# Fitting a nanobody to the helices of a DUF2513 protein

The surface this nanobody covers is a mostly helical patch near the C-terminus of a DUF2513 domain-containing protein from Bacillus. It mixes valine, isoleucine, methionine and tyrosine with polar and charged side chains.

Target sequence: MELKHDCIRDLLLALEKNLGLYRALKKSEILEMESLKKYSLEDIVYTISKLKEAGYIKAKFYLGGEFLVSEITYDGHQFLDNVRDPEVWAMTKTSASKVGGASLNILKEIALTYVKQKLGLS

Starting nanobody: QVQLQESGGGLVQAGGSLRLSCAASGNLSNILLMGWYRQAPGKEREFVAGIFGGAETVYADSVKGRFTISRDNAKNTVYLQMNSLKPEDTAVYYCAVFQIIRGRSLKLGFYWGQGTQVTVSS

Folding the sequences together gives this model.
């Protein structure tokens, strides 16, 4: 199953917009978000699974294929902030292709490096 | 203008260990990645382990727990300690440096060593 990079960023942005302090989002609510309709159910579920594994979101999966997303974690917010800039995101995707890895940790490290370059810190 | 000198390859029995070294020289500013790739006969070159710009280490899943990457900043040398070697680890191992080149736009420079053969006999 391929991890689609744009689905990672689009999903985090949609969660940021729609999660509340006491409001989790269930599968049906996430699948109906306009920005996510271009992705299949399988892409969204896989992306949520990997974001949870990486510690970027808190989510629970239930028997029967239901899931609930309750928050973006501190690390998830930091990742999103680094990739929010379209220029950083475009360079991150291009570099990830050259590195030959699709893991969230590789994307994170590349994005951080480009953010530091834009700020003159590296 | 990055030069890479690899050493430490060889023949080893399954379960054994090897330590690869890569001495880097030249202009080492703005490094995205210093690390190791490998290519087995008939396969594409694949990522093994890397140190990204923030000194964070990343490993391919196939080598996690068995391989350790480290860097001696004083010598600009990257090491790959390979433990619990398996016949599947047999490959030419390449040191790689990916460098962010500043100009009118940011670009990636790619530098590769000549490769060192690692052969793991059963």

Every structure and binding effect here comes from a prediction model, not from measurement. Each mutant is built on the parent, the best design so far, and compared with it. Mutations are always in the binder, and numbering runs sequentially along each chain rather than following an antibody scheme.

## 1. What do Gly54Ile, Arg102Lys and Leu108Ile do?

Prediction: The mutant is a far poorer predicted binder, and the parent stays.

In the parent's CDR3, Arg102 hydrogen-bonds to target Gln117 and Leu108 rests on target Ser95, while Gly54 in CDR2 grazes target Lys116. The mutant cannot be placed reliably, so no single mutation can be blamed.

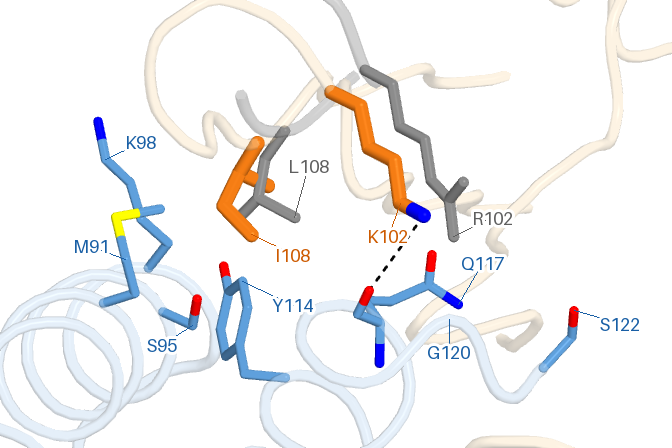
Leu108Ile and Arg102Lys near target Ser95 and Gln117, with old side chains gray, new ones orange and target residues blue. Only one of the repeated predictions is pictured each time, with dashes for its possible hydrogen bonds; the discussion ignores those that don't recur across predictions.

## 2. How do Phe98Tyr, Arg102Phe and Phe110Leu fare?

Prediction: They underperform badly in silico and are dropped.

Binder Phe98 and Phe110 both lie against target Lys98, whose long hydrocarbon stem suits aromatic rings. These mutations add a hydroxyl to one ring, remove the other and take away the arginine bonded to target Gln117. No dependable binding geometry emerges to separate their effects.

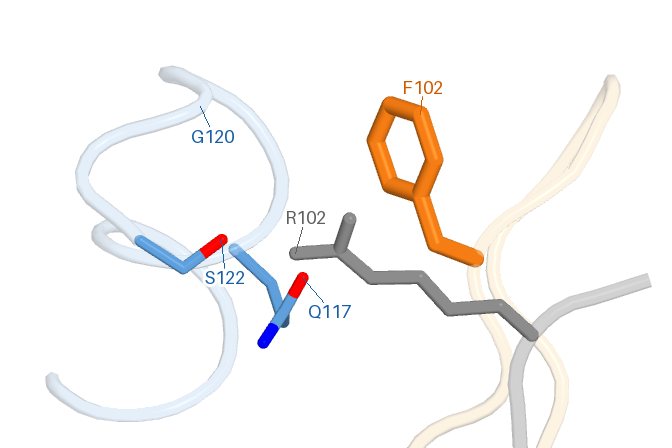
Arg102Phe beside target Gln117, Gly120 and Ser122.

## 3. What follows from Ile100Val?

Prediction: The predicted effect is negative, so the parent stands.

Valine is one carbon smaller, but this CDR3 residue still meets target Tyr114 and Gln117. Nearby, binder Arg102 loses its hydrogen bond to target Gln117, so the cost may be indirect.

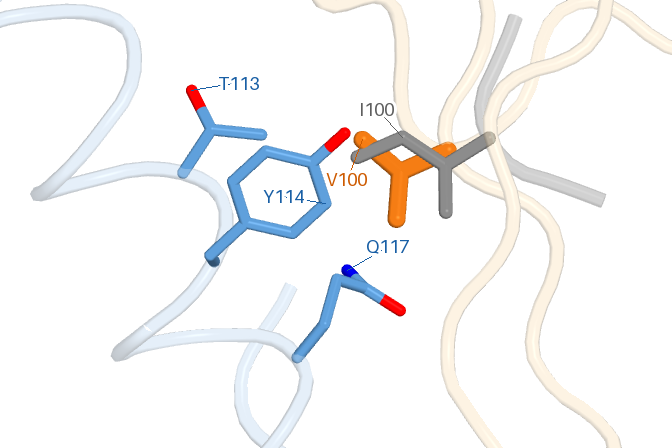
Ile100Val with target Thr113, Tyr114 and Gln117.

## 4. What does Arg102His change?

Prediction: The computed effect is about neutral, and the parent is retained.

The shorter histidine only brushes target Gln117, where arginine makes a hydrogen bond. That bond therefore looks dispensable, which weakens it as an explanation for mutant 3.

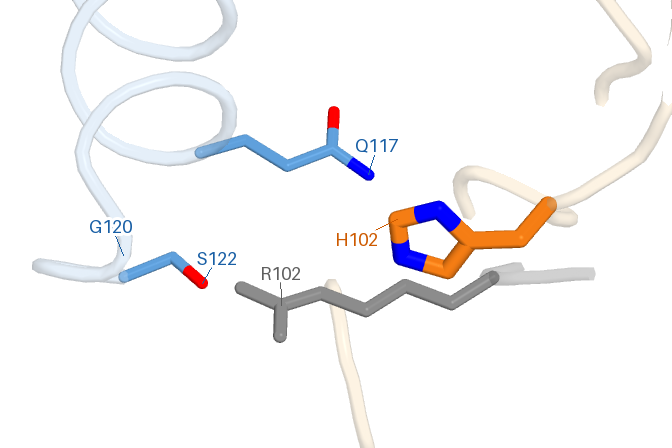
Arg102His near target Gln117, Gly120 and Ser122.

## 5. What about Gly53Gln, Phe98Tyr and Leu108Gly?

Prediction: This mutant is predicted to bind worse and is set aside.

A side chain appears where binder Gly53 skims target Thr113, the ring against target Lys98 and Val99 gains a hydroxyl, and the leucine covering target Ser95 disappears. Crowding or lost packing could matter, but the modelled placement is too uncertain to tell.

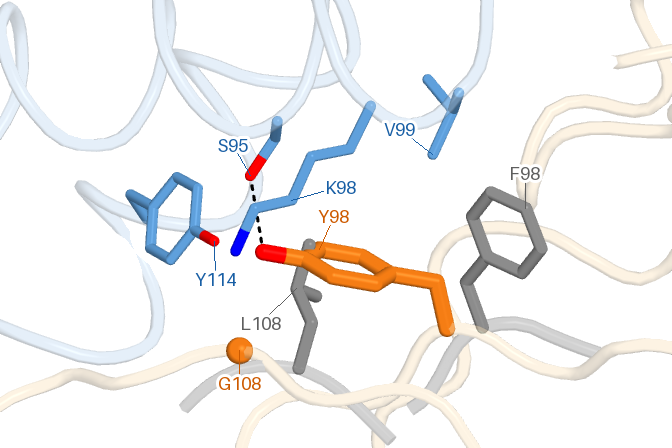
Phe98Tyr and Leu108Gly with target Ser95, Lys98 and Val99.

## 6. What comes of Glu56Leu, Ile100Val and Ile101Arg?

Prediction: The mutant outperforms in silico and becomes the parent.

In CDR2, Glu56 places a negative charge close to target Glu109. Leucine removes that pairing and lies against target Asn105, Ile106 and Glu109. Binder Val100 meets target Thr113, Tyr114 and Gln117, while the new Arg101 makes little contact.

Two hydrogen bonds also move: binder Tyr37 switches from the backbone of target Val99 to that of Lys98, and binder Arg102 from target Gln117 to the Lys118 backbone. Since Ile100Val alone is unfavorable, relief of charge repulsion is a plausible explanation, though no mutant isolates it.

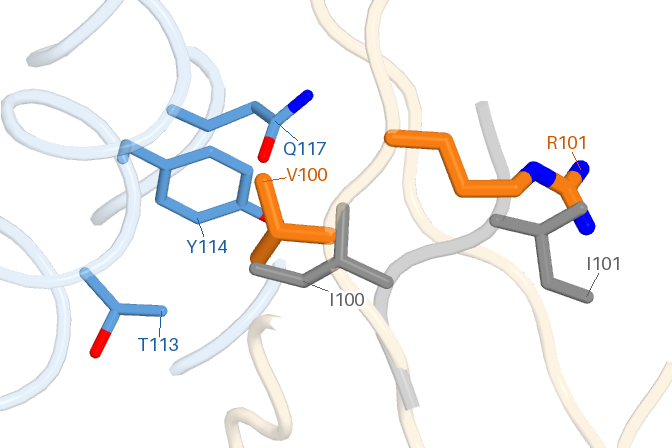
Ile100Val and Ile101Arg near target Thr113, Tyr114 and Gln117.

## 7. How do Phe52Leu, Gly53Asp and Phe110Trp compare?

Prediction: They are computed to be highly unfavorable and are discarded.

Binder Phe52 covers the hydrophobic target residues Val99, Ile106 and Ile110. Leucine offers less surface, aspartate brings a negative charge near target Glu109, and tryptophan adds bulk against target Lys98. Any could hurt, and there is no trustworthy complex to distinguish them.

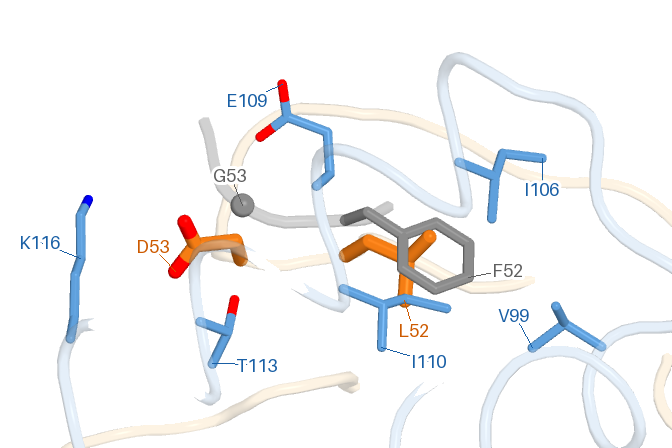
Phe52Leu and Gly53Asp with target Val99, Ile106, Glu109 and Ile110.

## 8. What does Ala55Gly do?

Prediction: It gives a better predicted binder and is carried forward.

Neither residue makes lasting contact from this CDR2 position. Elsewhere, binder Asn30 gains a hydrogen bond to target Ser122, binder Leu108 reaches target Lys98, and binder Phe52 leaves target Val99. Glycine's backbone freedom may let the nanobody settle differently.

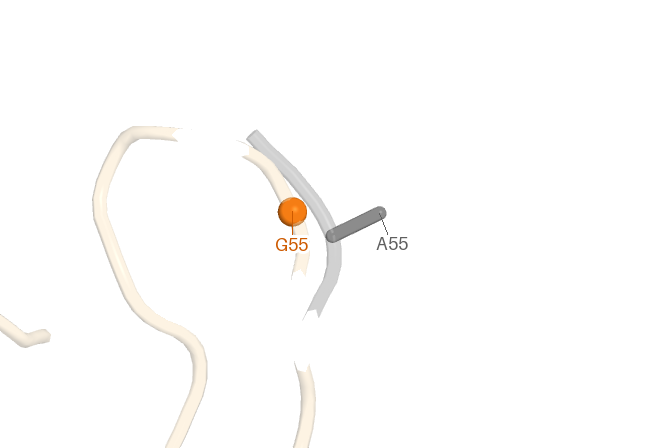
Ala55Gly, with no target residue close enough to draw.

## 9. What follows from Phe98Asp, Arg101Ile and Lys107Gln?

Prediction: The mutant underperforms in silico, leaving the parent in place.

Binder Asp98 forms a salt bridge with target Lys98, while the other two positions remain peripheral. However, that lysine loses its backbone hydrogen bond from binder Tyr37 and its contact with binder Leu108. A charge pair may not repay those losses.

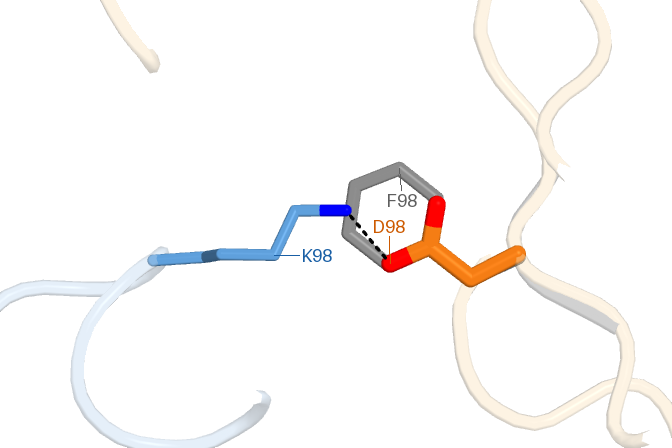
Phe98Asp beside target Lys98.

## 10. How does Leu106Arg fare?

Prediction: It is predicted to bind far worse, so leucine stays.

Leu106 in CDR3 nestles among target Glu87, Val88, Tyr114, Gln117 and Lys118, and its backbone hydrogen-bonds to that glutamate. With arginine, no convincing docked arrangement remains. The site probably needs a hydrophobic occupant, despite the acid nearby.

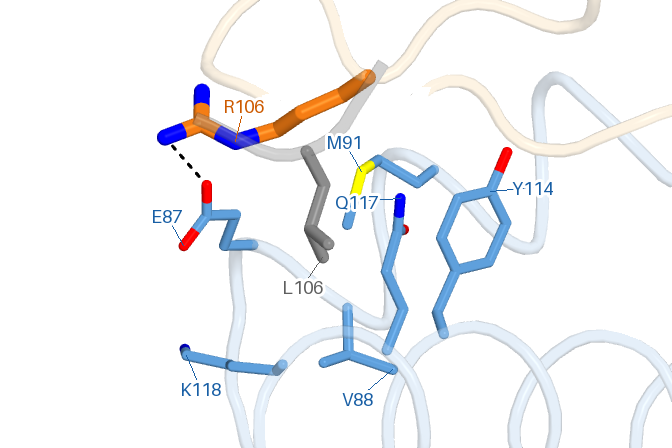
Leu106Arg among target Glu87, Val88, Met91, Tyr114 and Lys118.

## 11. What do Leu56Tyr, Leu106Phe and Lys107Ala change?

Prediction: Their predicted effect is negative, and none is kept.

Binder Phe106 preserves leucine's contacts and adds target Met91. Binder Tyr56 loses target Ile106, and the alanine remains marginal. Several contacts appear elsewhere, so the contacts give no clear explanation, though the larger rings may fit less comfortably.

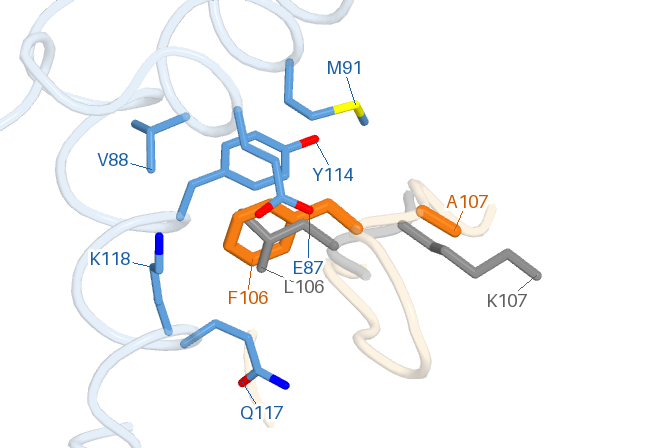
Leu106Phe and Lys107Ala near target Glu87, Met91 and Tyr114.

## 12. What comes of Asn30Val, Val58Phe and Ser105Arg?

Prediction: The result is a poorer predicted binder, and the parent continues.

Asn30 in CDR1 hydrogen-bonds to target Gln117 and Ser122, which valine's side chain cannot do. Binder Phe58 adds contact with target Val99, while binder Arg105 hardly reaches target Glu87. The lost polar bonds may outweigh the extra packing.

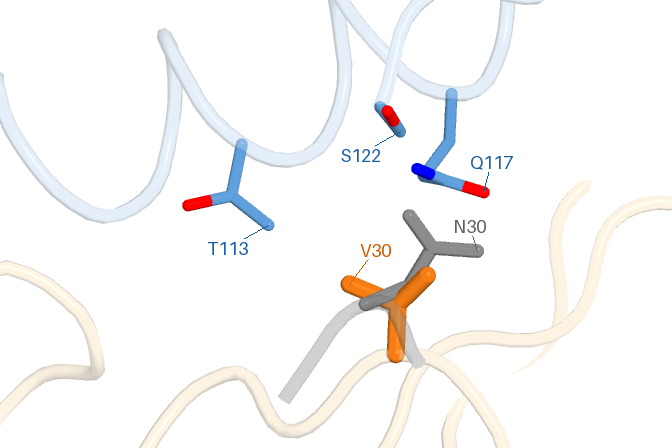
Asn30Val with target Thr113, Gln117 and Ser122.

## 13. What about Phe98Leu, Arg102His and Gly109Leu?

Prediction: The combination is computed to be favorable and becomes the parent.

Binder His102 rests against target Gln117 and Lys118, whereas arginine meets only the glutamine. Binder Leu98 gives up the ring's contact with target Lys98, and binder Leu109 has no persistent target partner. Elsewhere, binder Leu33 gains target Val99 and binder Leu106 trades target Gln117 for Met91.

Hydrophobic packing may improve overall. Arg102His alone is neutral in an earlier parent, so the credit stays with the group.

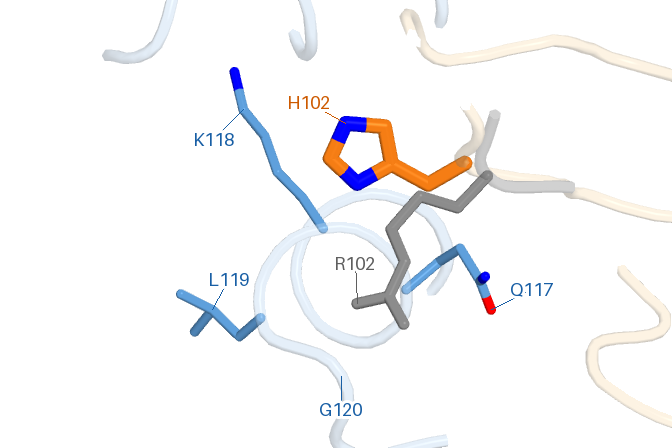
Arg102His beside target Gln117 and Lys118.

## 14. What does Arg101Tyr do?

Prediction: Predicted binding is essentially unchanged, and arginine remains.

Both side chains only graze target Gln117. This CDR3 position seems too peripheral for the choice between a charge and a ring to matter much.

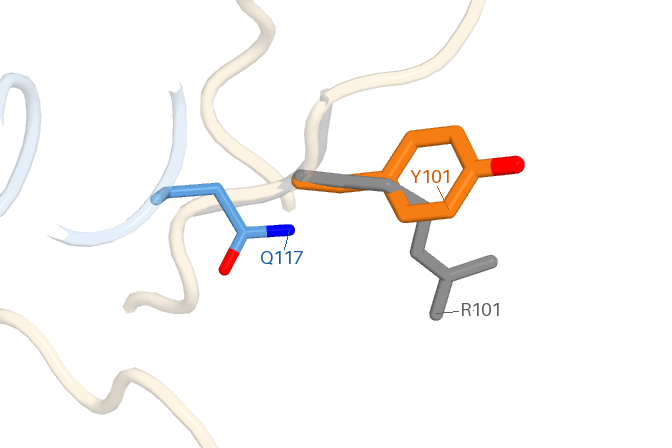
Arg101Tyr near target Gln117.

## 15. How do Val100Ser, Arg101Ile and Leu108Gln compare?

Prediction: They underperform by a wide margin in silico and are dropped.

Binder Ser100 hydrogen-bonds to target Gln117, and binder Gln108 to target Ser95 and Tyr114. But valine's packing against target Thr113 disappears, as does the bond from binder Asn30 to target Gln117. Polar groups must shed water to enter an interface, and the new bonds may not cover that cost.

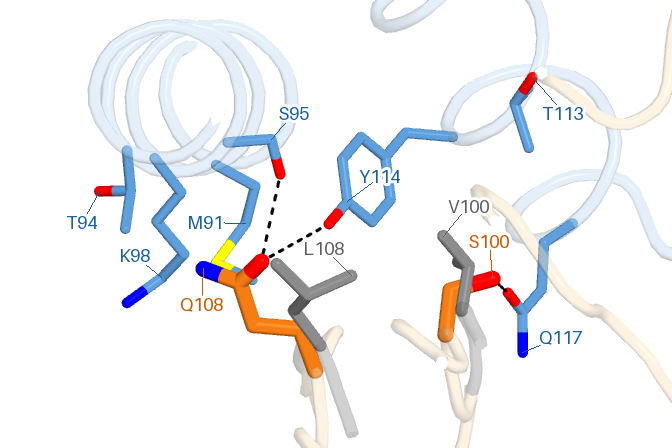
Val100Ser and Leu108Gln with target Ser95, Thr113, Tyr114 and Gln117.

## 16. What follows from Leu32Phe, Phe52Leu and Leu56Val?

Prediction: The predicted effect is strongly negative, so the parent holds.

Both CDR2 side chains shrink: Leu52 keeps only target Ile106, and Val56 only target Glu109. In CDR1, Phe32 retains target Ile110 but exchanges Thr113 for Ser95. Thinner coverage around target Ile106 and Ile110 is a likely cause, although the mutations are not tested separately.

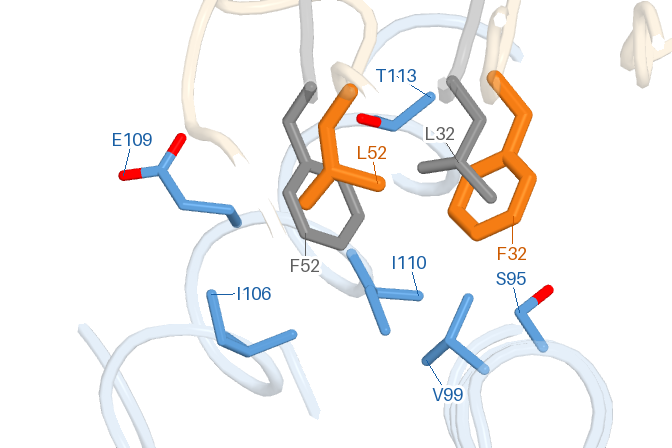
Leu32Phe and Phe52Leu near target Ser95, Ile106, Glu109 and Ile110.

## What this target wants from a binder

The best design is mutant 13, a far better predicted binder than the start, with a confidently modelled interface. It carries Ala55Gly, Glu56Leu, Phe98Leu, Ile100Val, Ile101Arg, Arg102His and Gly109Leu.

Final nanobody: QVQLQESGGGLVQAGGSLRLSCAASGNLSNILLMGWYRQAPGKEREFVAGIFGGGLTVYADSVKGRFTISRDNAKNTVYLQMNSLKPEDTAVYYCAVLQVRHGRSLKLLFYWGQGTQVTVSS

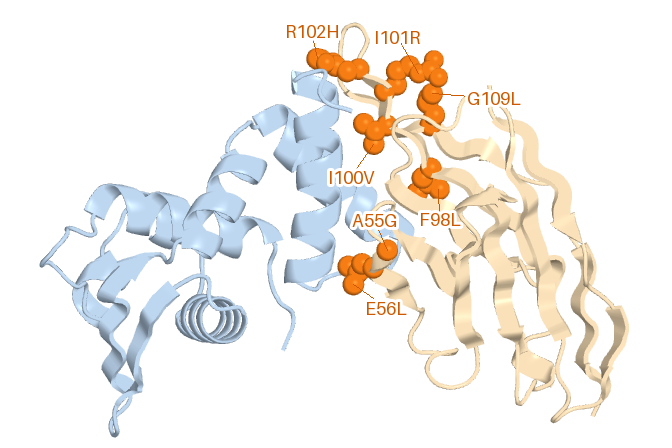
The final complex, with the target pale blue, the binder pale orange and side chains that differ from the start as orange spheres.

The predictions favor hydrophobic side chains of well-matched size. The clearest case is binder Leu106, set among target Val88, Met91 and Tyr114. Combined mutations also point to binder Phe52 and Leu56 over target Ile106, binder Leu32 on target Ile110, binder Val100 against target Tyr114, and binder Leu108 on target Ser95.

Around that core, the favored design keeps binder Asn30 bonded to target Gln117 and Ser122. Target Lys98 receives a backbone hydrogen bond from binder Tyr37 and an aromatic neighbor in binder Phe110. Glycine is preferred to alanine at binder position 55, while positions 101 and 102 tolerate some variety.

The predictions argue most directly against arginine at binder position 106. More tentatively, they discourage acids near target Glu109, smaller side chains at binder positions 52 and 56, and trading hydrophobic packing at binder positions 98, 100 and 108 for salt bridges or hydrogen bonds.